# Reading a minibinder interface on a fungal peptidoglycan-binding domain protein

The target is a fungal protein, peptidoglycan-binding domain 1 protein, and the sequence here may cover just one of its domains.

Target sequence: MKFTSAISALAFLTCVSASGTPLTQAQAQARLVPNGITASSSGGCTDRTVSTCTSYQGILSGTVDGVITLKNAAGLGSLVITGGTEVGHAGGTYSHANGYKVDVRHSTTLDNYIKSAFTKIANRGDGYPQWQAASGNIYCDEGSHWDITYY

The starting binder is a 64-residue helical minibinder: QVYTEEQRALFYEFYRIADEAVEKSGDAEATERIEREFQDAIDNGEGSDQEIFEKYAARLEALM

Structure prediction before any mutation:
Amino acid sequence: MKFTSAISALAFLTCVSASGTPLTQAQAQARLVPNGITASSSGGCTDRTVSTCTSYQGILSGTVDGVITLKNAAGLGSLVITGGTEVGHAGGTYSHANGYKVDVRHSTTLDNYIKSAFTKIANRGDGYPQWQAASGNIYCDEGSHWDITYY
Amino acid sequence: QVYTEEQRALFYEFYRIADEAVEKSGDAEATERIEREFQDAIDNGEGSDQEIFEKYAARLEALM
């Protein structure tokens, strides 16, 4: 009895998303917290329907992987996310709501890493300066935080 | 969470002072601790944004 062809065919029907799969709040937290990455919000909440919360509900796994990689590559002991999938952010395909973006706090160490490791590109249309990694990911300095897009 | 444009302007000025503090003091660890406390104070509403900015900017200036 031979099993080779049927099993192999099923193994190749995997995720078609370039940025991974959507995670629940709990799934994202289970990956982020052990890596020293926590959330902050003035509302003290994770409800994605509230603009003063910081929510991970629906965040793409590639976005979570990207911010973990950033935290470690920059040599940070910790990193704080201040924006995820919650309402109130700009729309579009590669938006917070669609799970492509996180907002992270500045620190001198993180800021120096981004600016030295990545390429300064033209300012965003609203005037904020931004840097681009070789991967194509974009780091925009919005003042209160970095707005990061993981494609 | 969504920050206001006024908050973003205060953050820009705060980080400009923090960069100067690191340059003059050489103490990145003290500066980053002050940065974290400032960020927490804003998020926790520990005063008006201007009051919080002035308090923590003064701590940065004391490093210089």

The site consists mostly of target loops, including S40–S42, S51–T54, E86–H89, R105–S107 and E142–H145. Strands contribute T82 and D141, and a helix contributes T108 and T109.

All structures and binding outcomes here are computational predictions, and none has been measured. Each mutant is compared with the parent sequence, meaning the best design so far. Substitutions always refer to the binder.

## 1. F11L+D43E

F11, in helix 1, rests against target G143 and S144. D43, in helix 2, hydrogen-bonds to target S40 and forms a salt bridge with target R105.

The pair is predicted to be very harmful, and no reliable binding pose emerges. Leucine lacks the flat ring, and glutamate keeps the charge but reaches farther, so either could spoil the fit.

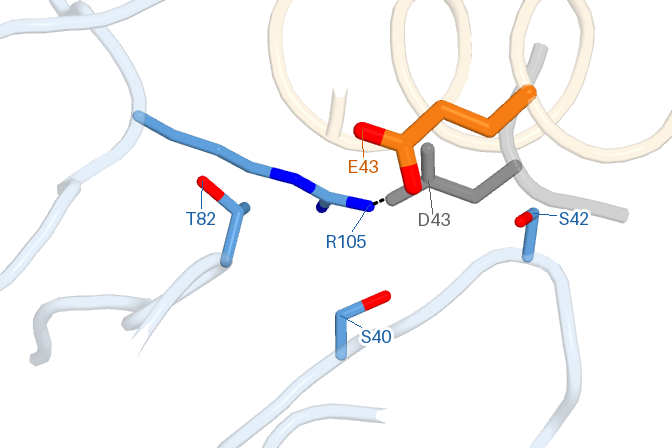
D43E near target S40, S42, T82 and R105, with the old side chain gray, the new one orange and target residues blue. The close-ups each come from a single predicted structure, whose polar contacts are dashed; some don't hold up in repeat predictions, and the text doesn't count them.

## 2. Y12N+D43N

Y12, in helix 1, touches target Y128, D141 and G143 and hydrogen-bonds to the D141 backbone. D43 pairs with target R105.

By the model, this mutant is far less likely to bind, and its placement is uncertain. Asparagine offers neither a broad ring nor a negative charge, which may weaken both patches.

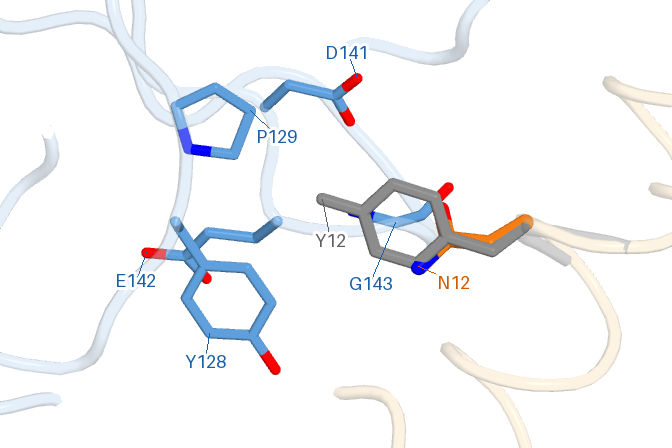
Y12N, overlaid on the parent pose, near target Y128 and D141–G143.

## 3. Y3T+Y15G

Y3, in the N-terminal loop, contacts target S144, while Y15, in helix 1, lies against target H106.

The predicted effect is strongly negative, with no dependable pose. Two large rings disappear, and glycine may also loosen the helix.

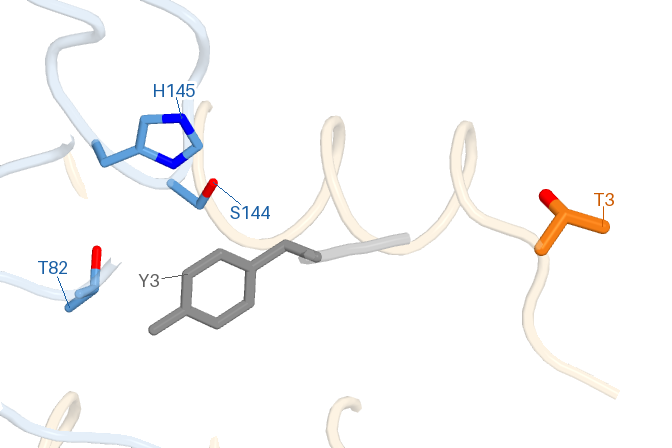
Y3T, overlaid on the parent pose, near target T82, S144 and H145.

## 4. Y12F+Y15L

Y12 sits by target Y128, D141 and G143, and Y15 meets target H106.

The calculation heavily disfavors this mutant and cannot place it with confidence. Position 12 keeps its ring, so the lost ring at 15 is the likelier cause, though neither change is tested alone.

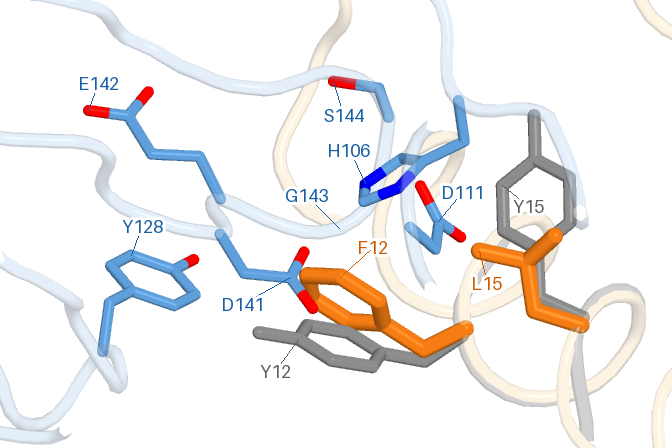
Y12F+Y15L, overlaid on the parent pose, near target H106, Y128 and D141–S144.

## 5. E5Y+D40V

E5, in helix 1, hydrogen-bonds to target Y128. D40, in helix 2, makes a second salt bridge to target R105.

This is a much poorer predicted binder, without a convincing pose. Valine cannot pair with arginine, a plausible cost, although the bulk of Y5 may also matter.

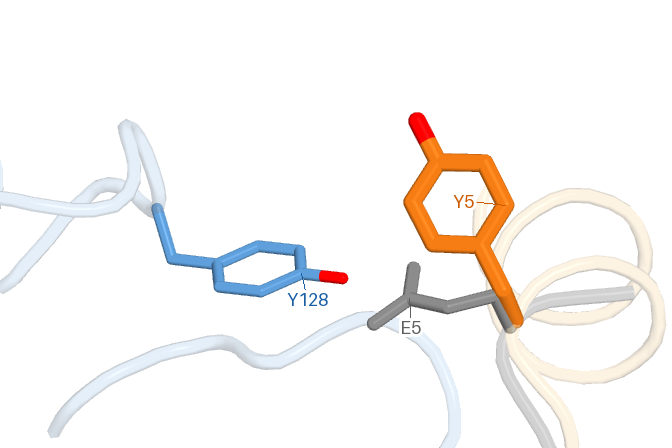
E5Y beside target Y128.

## 6. E32I+D43R

E32, in helix 2, touches target T108 and hydrogen-bonds to the side chain and backbone of T109. D43 engages target S40 and R105.

The changes are predicted to be severely harmful, leaving the pose unresolved. Isoleucine's side chain cannot hydrogen-bond, and R43 would probably repel target R105.

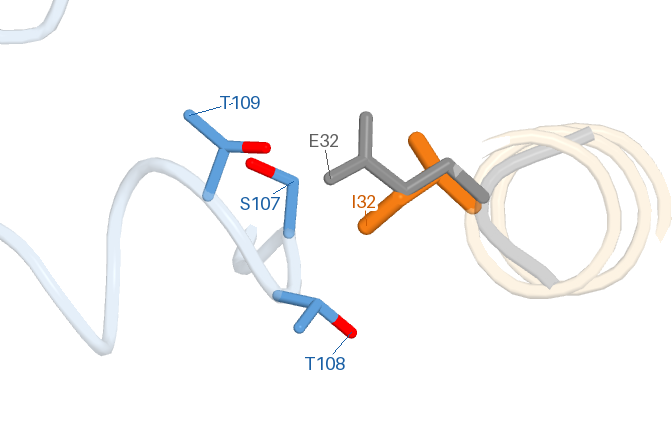
E32I, overlaid on the parent pose, near target S107–T109.

## 7. Y12H+E32F

Y12 lies along the target's D141 and G143, while E32 holds target T108 and T109.

The pair is predicted to be roughly harmless, but the binder adopts a different pose. H12 only grazes target T49, and F32 meets target P22, Q57 and G58. The tie therefore says little about whether these side chains suit the original site. The parent sequence stays.

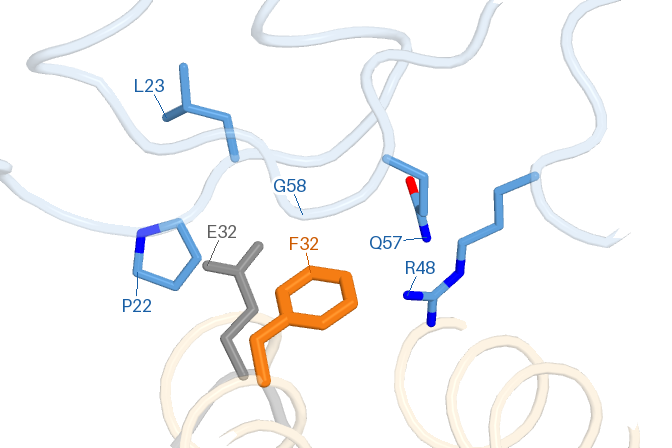
E32F near target P22, Q57 and G58, with the old binder overlaid on the new pose.

## 8. Q1H+E5R

Q1 nestles against target S41 and T52 and hydrogen-bonds to S42, while its backbone bonds to target C53, T54, T82 and E86. E5 bonds to target Y128.

Binding becomes far less likely, by the model, and no trustworthy pose is found. A rigid histidine may fit poorly in this crowded polar niche, though the charge reversal at 5 could contribute.

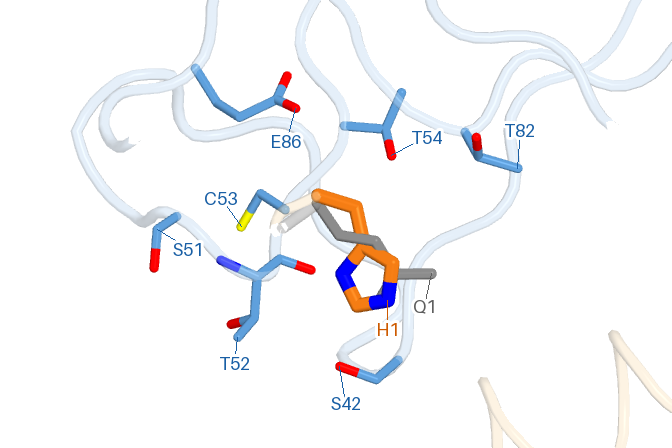
Q1H near target S42, S51–T54, T82 and E86.

## 9. F11G+E35P

F11 covers target G143 and S144. E35, in helix 2, hydrogen-bonds to the side chain and backbone of target T108.

The predicted effect is sharply negative, and the binder has no well-defined position. Both contacting side chains are lost, and glycine and proline each tend to destabilize helices.

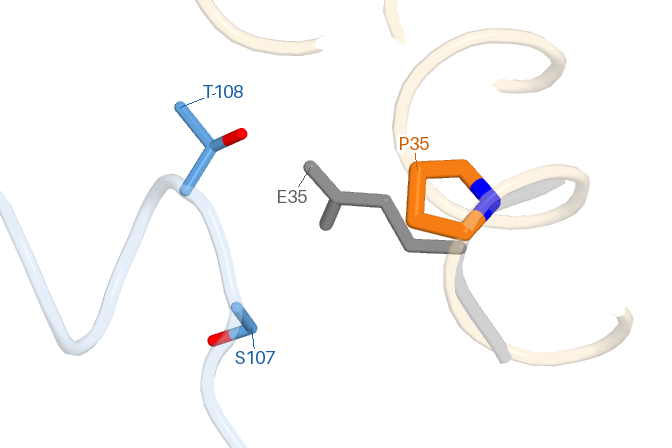
E35P, overlaid on the parent pose, near target S107 and T108.

## 10. F11L+Y15V

F11 and Y15, one helical turn apart, contact target G143 and S144, and target H106, respectively.

The mutant is strongly disfavored by the calculation, which yields no credible pose. Both replacements are hydrophobic, suggesting that ring size or shape matters at one or both positions.

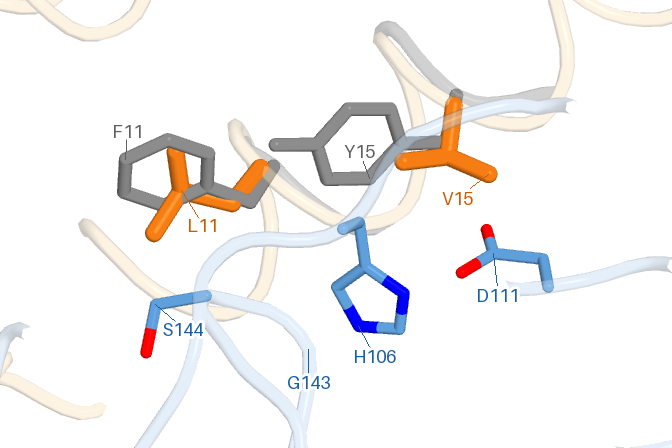
F11L+Y15V, overlaid on the parent pose, near target H106, G143 and S144.

## 11. E13K+F14Y

E13 and F14 lie in helix 1, and neither makes lasting contact with the target.

The pair is predicted to be helpful and becomes the parent sequence. K13 and Y14 also stay off the target. Elsewhere, binder Y3 gains contact with target T82, and R8 settles against its salt-bridge partner, target E142. Binder E5 loses its bond to target Y128, and E35 its bonds to target T108. The benefit may be indirect, as these contacts do not clearly explain it.

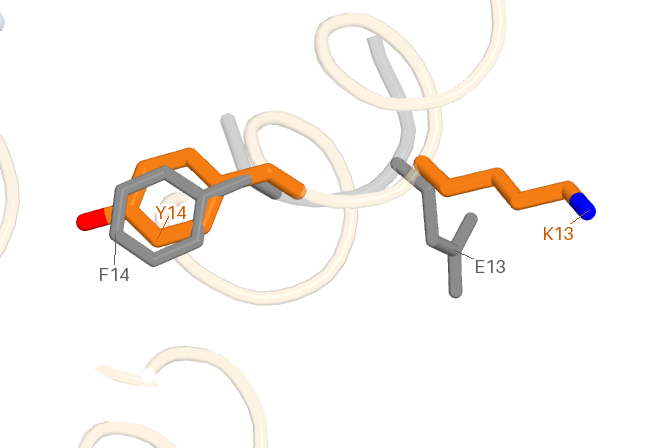
E13K+F14Y, with no target residue near enough to draw.

## 12. Y12F+Y15N

In the new parent sequence, Y12 touches target Y128 and D141–G143 and bonds to the D141 backbone. Y15 rests on target H106.

The result is a far poorer predicted binder. F12 keeps the same neighbors without the hydrogen bond, while N15 leaves H106 and bonds to the target's G143 backbone. Binder Q1 loses its bond to target T54, and Y3 its contact with T82. The new polar bond probably cannot replace the ring at 15.

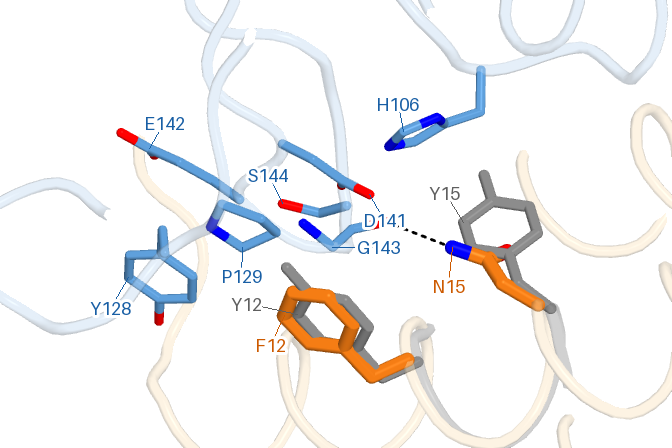
Y12F+Y15N near target H106, Y128 and D141–S144.

## 13. E32I+Q39L

E32 bonds to target T109. Q39, also in helix 2, leans on target R105 and hydrogen-bonds to the H106 backbone.

The predicted effect is large and negative, with no firm pose. Hydrophobic replacements likely leave the target's polar groups without partners.

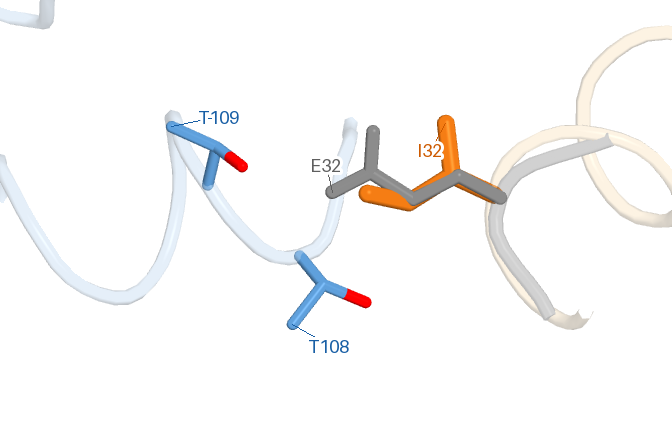
E32I, overlaid on the parent pose, near target T108 and T109.

## 14. Y3N+D40E

Y3 now spans target T82 and S144, and D40 pairs with target R105.

By the model, this mutant is much less likely to bind, and its pose is unclear. Asparagine may be too small to span that gap, or the longer acid may misplace its charge.

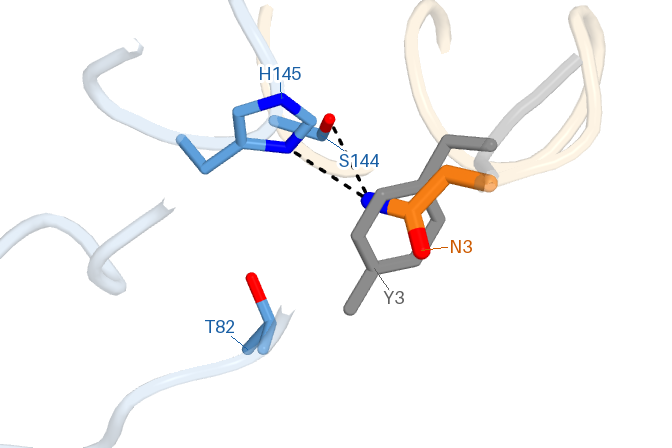
Y3N near target T82, S144 and H145.

## 15. R8Q+F11L

R8, in helix 1, lies against target E142 and forms a salt bridge with it. F11 touches target G143 and S144.

The pair is predicted to be harmful. Q8 bonds to the E142 backbone and touches S144, but the salt bridge is gone, and L11 reaches only S144. Binder Y3 loses target T82, while Y12 loses target Y128 and its bond to D141. Losing the charge, the ring or both seems to loosen the neighboring contacts.

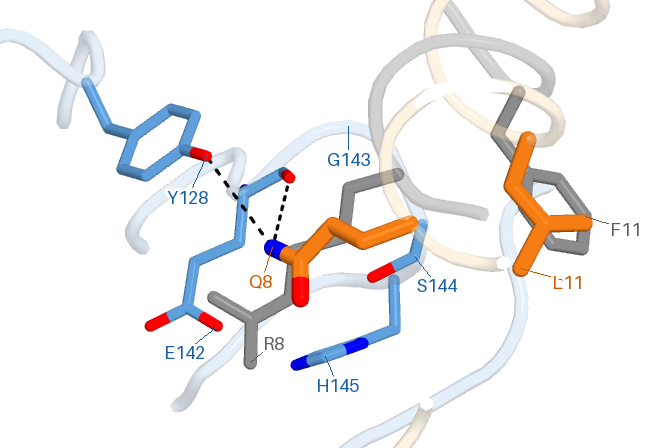
R8Q+F11L near target Y128 and E142–H145.

## 16. Y12F+R59K

Y12 contacts target Y128 and D141–G143, with a hydrogen bond to the D141 backbone. R59, in helix 3, has no persistent target contact.

The calculation strongly favors this mutant, which becomes the parent sequence. F12 keeps all four neighbors without the hydrogen bond, and K59 stays clear of the target. Binder R8 moves near target R124, a like charge. These contacts do not explain the gain, and neither substitution can take sole credit. Still, the hydroxyl at 12 looks dispensable, which points to the changes at 15 in mutants 4 and 12.

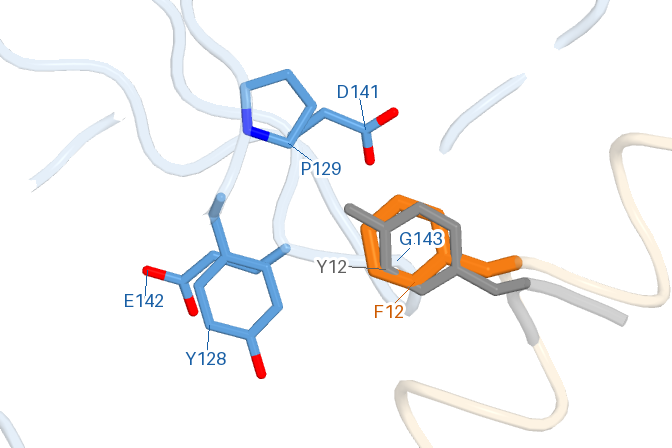
Y12F near target Y128, P129 and D141–G143.

## What the target wants

The best design carries Y12F+E13K+F14Y+R59K and is a far better predicted binder than the start, with a confidently modelled interface.

Final sequence: QVYTEEQRALFFKYYRIADEAVEKSGDAEATERIEREFQDAIDNGEGSDQEIFEKYAAKLEALM

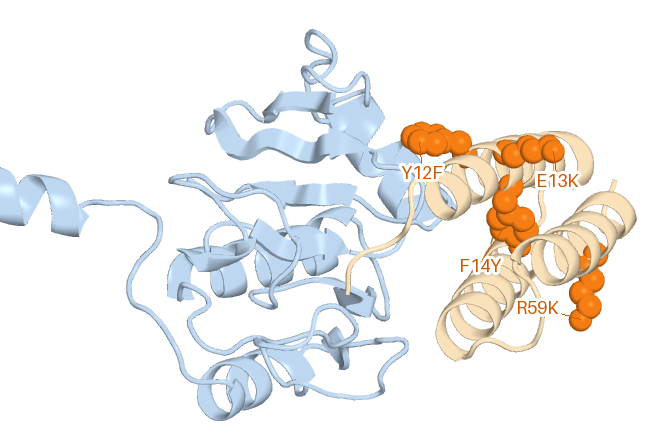
The final complex, with the target pale blue, the binder pale orange and the substituted side chains as orange spheres.

Because substitutions come in pairs, the lessons for single positions are inferences. The predictions favor an N-terminus tucked among the target's loops, with binder Q1 and V2 making backbone hydrogen bonds and a large ring at 3 spanning target T82 and S144.

On helix 1, they favor R8 paired with target E142, and aromatic rings at 11, 12 and 15 against target G143–S144, Y128 and H106. Phenylalanine suffices at 12, and the hydrogen bond from E5 appears optional.

On helix 2, they favor polar side chains: E32 and E35 for target T108 and T109, Q39 for the H106 backbone, and short acids at 40 and 43 for R105.

In this pose, the predictions argue against shrinking the rings, making the polar contacts hydrophobic, changing the length or charge of the aspartates, and putting glycine or proline in the helices. Positions away from the target are worth exploring, since both favored mutants include such a change.